The target is an HTH hxlR-type domain-containing protein.

Target sequence: MVVKVLAEEEPGEARFAELRRRIPGISQKMLSVTLQSLARDGLVARRVEPTVPPAVHYRLTELGLSLEGPLSALRVWAETHMPEIDRSNQLAEARQTCREEWEPPTEGR

Starting minibinder: SRKRIRAMKFVFLLAANILERLLLRRVRSRRKRRRIRRRFRRTRRRARRYFRRRIRRASDDDDDDDDRDLLLAFLIFLNNPIVEYRRILREPD

Computed backbone of the complex, before any changes:
Amino acid sequence: MVVKVLAEEEPGEARFAELRRRIPGISQKMLSVTLQSLARDGLVARRVEPTVPPAVHYRLTELGLSLEGPLSALRVWAETHMPEIDRSNQLAEARQTCREEWEPPTEGR
Amino acid sequence: SRKRIRAMKFVFLLAANILERLLLRRVRSRRKRRRIRRRFRRTRRRARRYFRRRIRRASDDDDDDDDRDLLLAFLIFLNNPIVEYRRILREPD
């Protein structure tokens, strides 16, 4: 019986209070409105656990989880190209620093 | 893994930048445009903080729970400024 109660935690589900802690600086009202907007789109589902006080949980729906594929493809692309992106940012940062302090005297990179 | 989380951070920031541009294309009020830009700056700052924390805690092991947590966070961070944008548009001048 104790094992079954503990096993009623659904994987991929998070309590509202935990989500608030993970996202610093967002008000309770704004997080709630944001989650309701996602629920209206069918991307998350809300569940109320009948505890005292009631605990509110959110989980990704099947539709919400279907976004893992497209997002993973973008993530893999970024992983592959991160060294090139980092080099580009470092070059741009070097130009900005030189401009603020003095103009570069030559092309000797 | 750190590489996976770092890549997700890049994708998020890129998506937020593109979304901000798209939403601002139809907003003419200088005051409303300034407020919308401020909301996107704030969401990028919050997201950067979240990703920094995740990178510090990351192990090299792949974890399906990490992917689902990242997806949920991604959706919340990206959708929050959309909600703020809609609210700002409804306000009187």

All structures and outcomes here are computed predictions, untested by experiment.

Each mutant is compared with the parent sequence, the best design so far. In the binder's third helix, D69 forms a salt bridge with target R22, and L75 rests against target L38 and L67. Is D69S + L75F a gain, a loss or neutral for predicted binding?

Result: A predicted loss. S69 gives up the salt bridge, while F75 adds target L43 to leucine's contacts. Neither swap can be blamed alone.

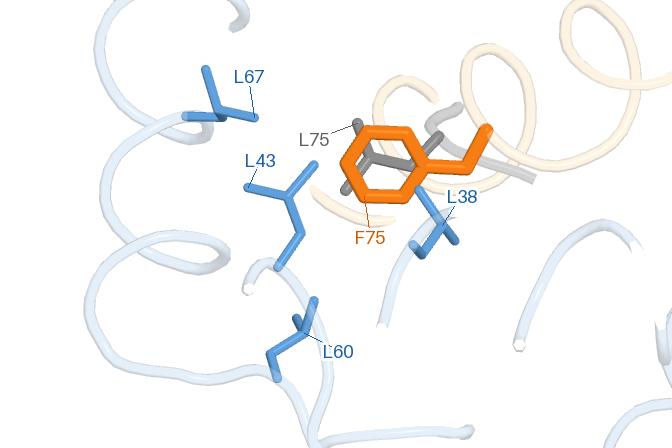
L75F, with the old side chain gray, the new one orange, and target L38, L43, L60 and L67 blue. The close-ups each come from a single predicted structure, whose polar contacts are dashed; some don't hold up in repeat predictions, and the text doesn't count them.

Binder M8, in the first helix, touches target L71 and R75; binder E84, in the third, touches target M30. How should M8Q + E84Q affect complex formation?

Result: It is predicted to be about unchanged. Q8 keeps only target R75, and Q84 still meets target M30, suggesting that position 84 need not be charged.

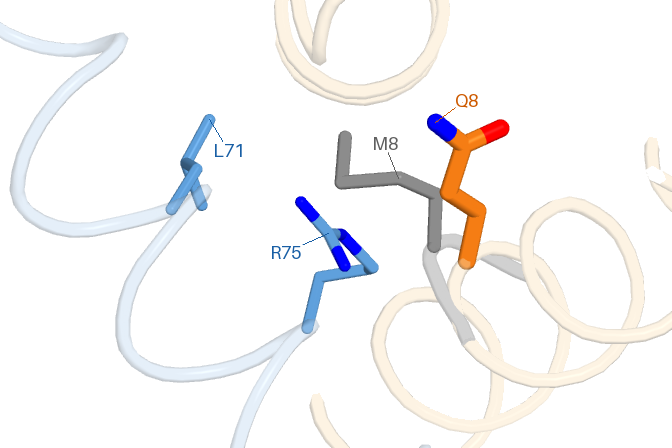
M8Q beside target L71 and R75.

Binder N79 hydrogen-bonds to target S37 and lies against target L38. Is N79L an upgrade or a downgrade in the model?

Result: A predicted downgrade. Leucine retains the L38 contact but cannot make the hydrogen bond, which probably accounts for the cost.

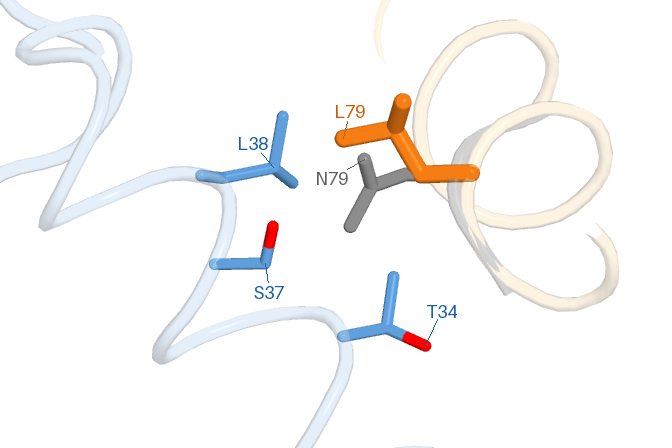
N79L near target T34, S37 and L38.

Binder R68 touches target L65 and pairs with the charge of target E68. Is R68Q expected to hold the target more firmly than the parent sequence does?

Result: No, about as firmly in the model. Glutamine keeps the L65 contact and hydrogen-bonds to the backbone of target G12, perhaps offsetting the lost salt bridge.

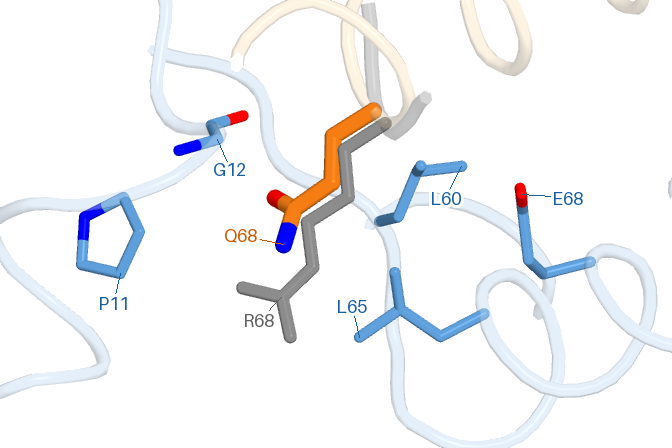
R68Q among target P11, G12, L65 and E68.

Binder V83 only grazes target V33 and S37, while binder E84 contacts target M30. Would you label V83Q + E84D a gain, a loss or neutral?

Result: A predicted loss. Q83 settles against both its target neighbours and hydrogen-bonds to S37, but the shorter D84 has no lasting contact. Losing M30 may outweigh the new bond, though the swaps are not separated.

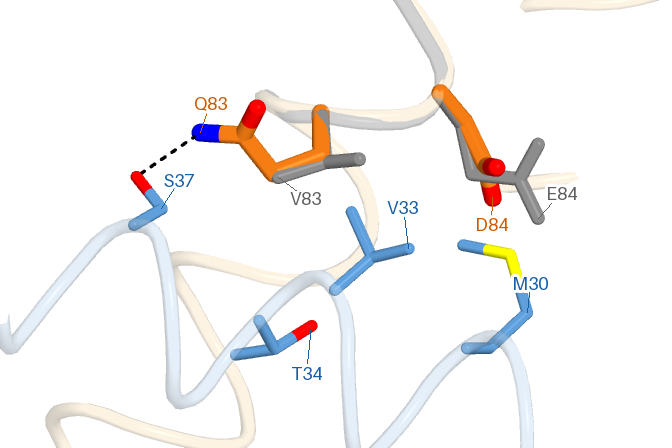
V83Q + E84D with target M30, V33, T34 and S37.

Binder D69 still has its salt bridge to target R22. What does D69Y do to complex formation?

Result: Little change is predicted. Tyrosine lies against target A14 and R22, and this surface contact may compensate for the missing charge pair.

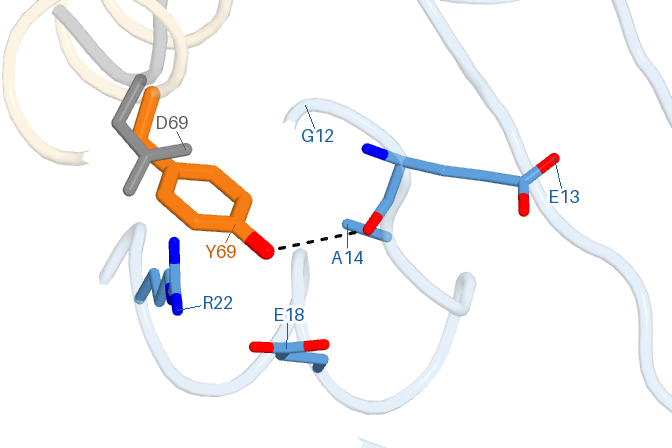
D69Y near target A14, E18 and R22.

Binder N80, in the third helix, hydrogen-bonds to target T34. For modelled binding, is N80M an upgrade or a downgrade?

Result: A predicted upgrade, and N80M enters the parent sequence. Methionine loses the hydrogen bond but touches target I26 as well as T34. A flexible, nonpolar chain apparently suits this patch better than a short amide.

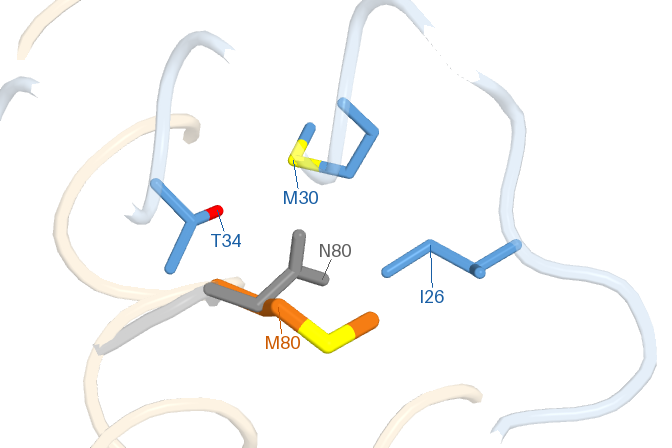
N80M beside target I26, M30 and T34.

In this parent sequence, binder N79 simply leans on target L38. Does N79K leave the target more firmly bound in the model?

Result: Yes, firmer binding is predicted, and N79K is carried forward. Lysine runs along target T34, S37 and L38, hydrogen-bonds to S37 and forms a salt bridge with target D41. Its length probably lets it combine packing with polar bonds that leucine cannot offer.

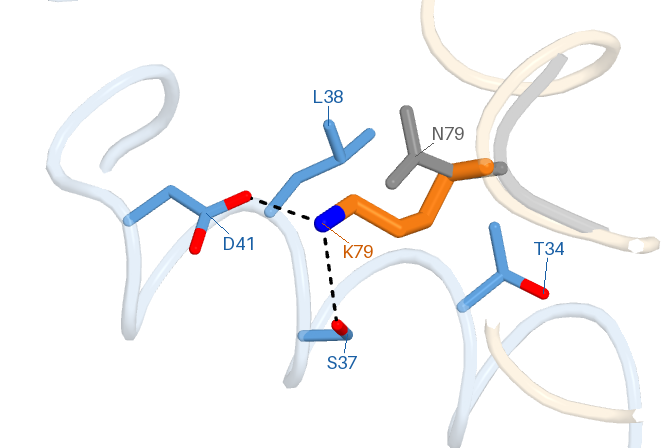
N79K with target T34, S37, L38 and D41.

Binder R4, in the first helix, touches target R75, bringing like charges close together. Does R4K count as a gain, a loss or neutral?

Result: Predicted neutral. Lysine still touches R75 without the close approach of charges, while the salt bridge from binder R68 to target E68 disappears. These effects may cancel.

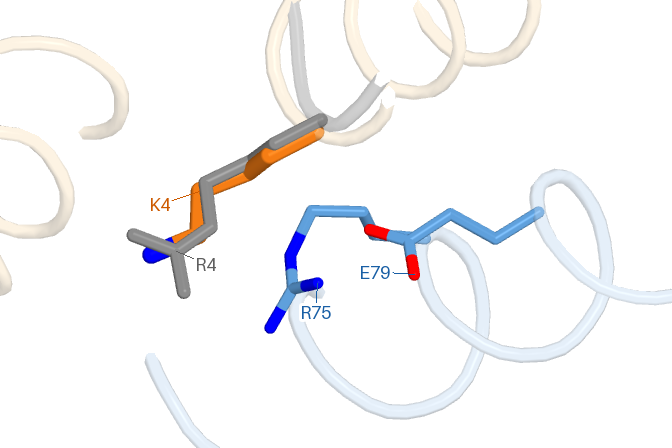
R4K near target R75 and E79.

Binder K3, in the first helix, only brushes target E79, and binder A73, in the third, has no consistent target contact. What do you predict for complex formation with K3L + A73M?

Result: It is predicted to be favoured, and both swaps join the parent sequence. L3 nestles against target E79 and M82, and M73 reaches target R22 and I23. Added nonpolar packing at underused positions is the likely reason, but each swap's share is unknown.

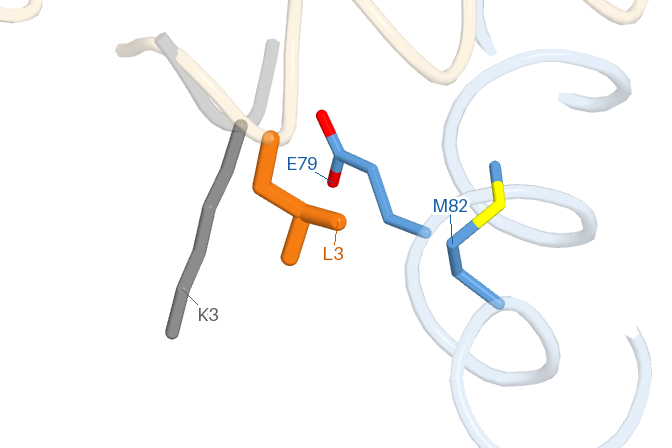
K3L beside target E79 and M82.

Binder L75 sits against target L38 and L67. Is L75I a step up or a step down?

Result: Neither; a sideways move is predicted. Isoleucine keeps L38 and loses L67, while binder R46 gains a hydrogen bond to the backbone of target G25. The site seems to tolerate a differently branched hydrophobic residue.

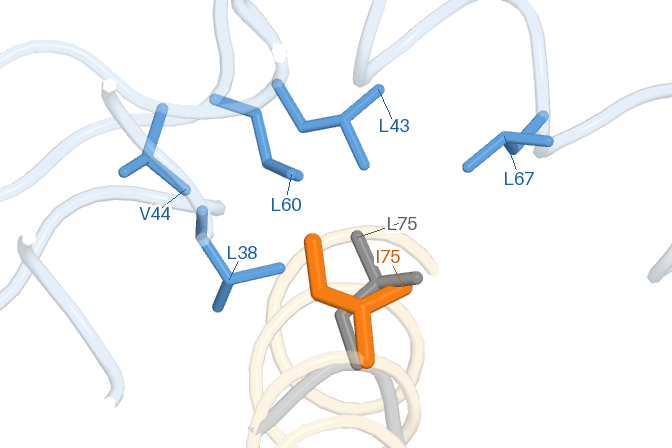
L75I among target L38, L43, L60 and L67.

L75Y replaces that same leucine, next to target L38 and L67, with an aromatic residue. Is the modelled grip firmer than that of the parent sequence?

Result: No, it is predicted to be about as firm. Tyrosine adds target L43, L60 and G64, hydrogen-bonding to the G64 backbone, while binder V83 loses target M30. The contacts do not clearly explain why this richer fit brings no benefit.

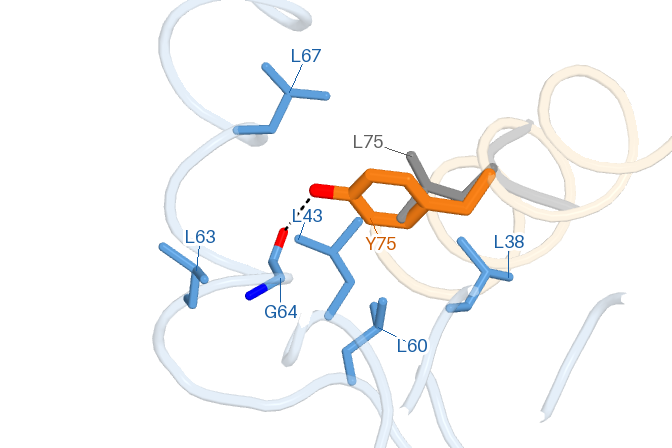
L75Y among target L38, L43, L60, G64 and L67.

Binder A7 is tucked against target R75, A78 and E79. Binder K79 touches target T34 and L38 and bonds with target S37 and D41. Is A7V + K79T a gain, a loss or neutral?

Result: A predicted loss. V7 keeps alanine's partners, but T79 retains only T34 and L38. Losing the hydrogen bond and salt bridge is a plausible cause, although extra bulk at position 7 may contribute.

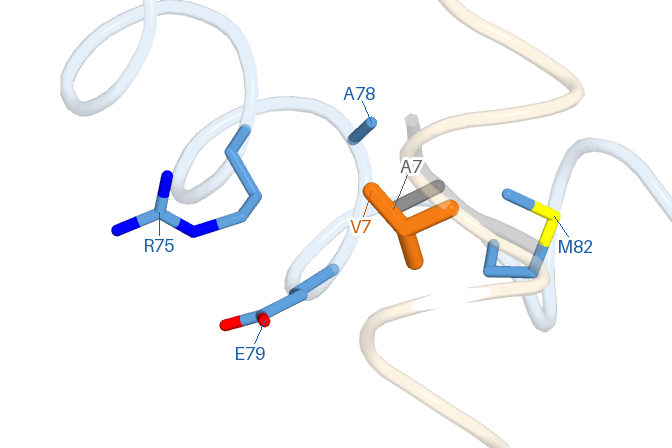
A7V with target R75, A78, E79 and M82.

Binder R4, still beside target R75, now forms a salt bridge with target E79, while binder K79 engages target S37 and D41. How does complex formation respond to R4K + K79R?

Result: It is predicted to be essentially unaffected. K4 loses the E79 bridge and stays near the like charge of R75. R79 reproduces lysine's contacts, suggesting that either long, positive side chain can serve there.

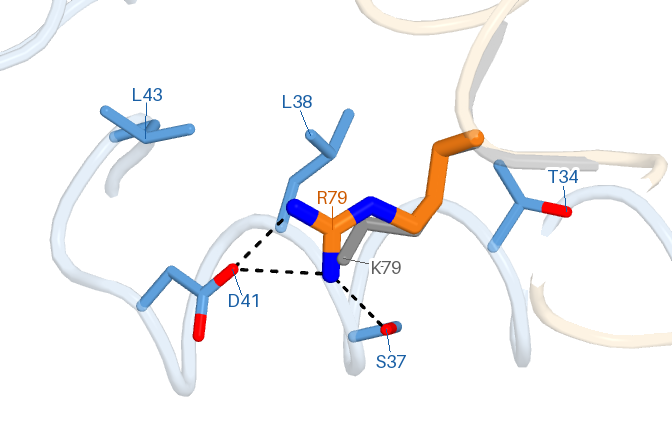
K79R near target T34, S37, L38 and D41.

Binder A7 fits its methyl group against target R75, A78 and E79. Is A7Y an upgrade or a downgrade for computed binding?

Result: A predicted downgrade. Tyrosine trades target R75 for target M82. Binder L3 and R6 both lose M82, and L3 also loses target E79. Although binder M8 and F10 gain contacts, the large ring probably displaces useful neighbours.

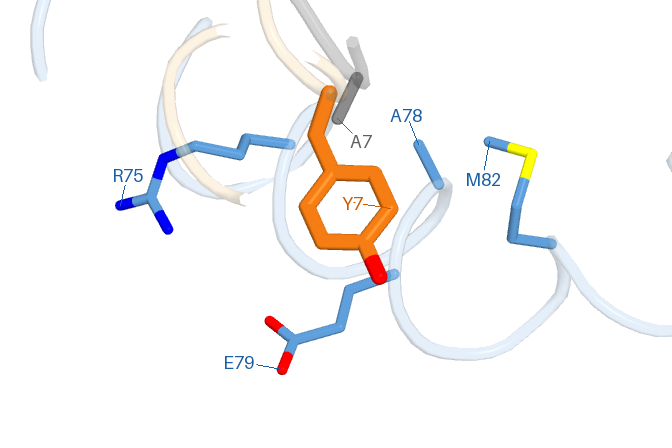
A7Y beside target R75, A78, E79 and M82.

Binder V11, in the first helix, touches target L74. Would you expect V11L to hold the target more firmly?

Result: No, about equally firmly in the model. Leucine also reaches target R75 and A78, but binder A7 loses its R75 contact, so packing may be redistributed more than improved.

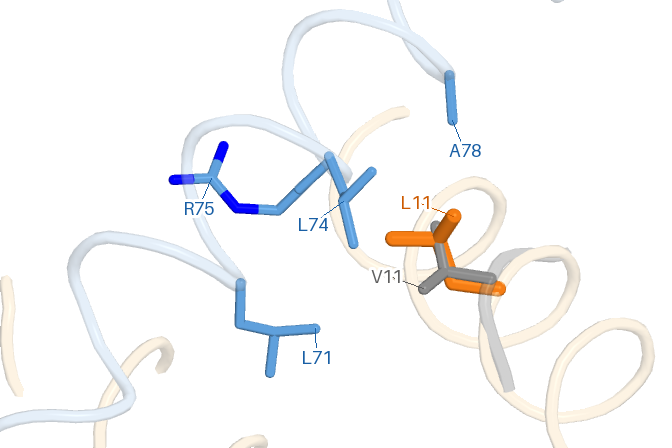
V11L with target L71, L74, R75 and A78.

The best design overall carries K3L + A73M + N79K + N80M and is predicted to be far better than the starting minibinder, with a confidently modelled interface.

Final sequence: SRLRIRAMKFVFLLAANILERLLLRRVRSRRKRRRIRRRFRRTRRRARRYFRRRIRRASDDDDDDDDRDLLLMFLIFLKMPIVEYRRILREPD

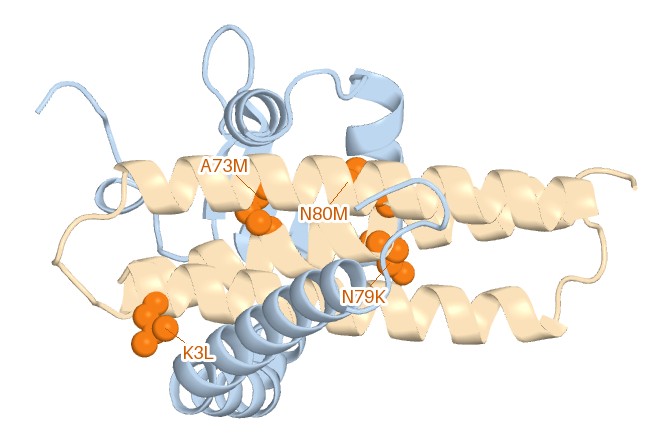
The whole final complex, with the target pale blue, the binder pale orange and the side chains that differ from the start as orange spheres.

The predictions favour a binder whose third helix lays a largely hydrophobic face on this target. Binder L71, L72, F74, L75, I76 and F77 cover a leucine-rich surface, although only position 75 is varied here. It accepts isoleucine or tyrosine without benefit.

The clearest preferences lie further along that helix. Binder position 80 favours nonpolar methionine over asparagine, against target I26, M30 and T34. Position 79 favours a long, positive side chain that reaches target S37 and D41. Hydrophobic residues at binder positions 3 and 73 help when introduced together, extending contact to target M82 and I23. In the first helix, position 7 appears best kept small, while position 11 takes valine or leucine.

The predictions argue against a bulky ring at binder position 7 and against residues at 79 that cannot make its polar contacts. The pairs D69S + L75F and V83Q + E84D are also best avoided. Extra contacts alone do not ensure better predicted binding, so judge each swap by what its neighbours lose as well as by what it gains.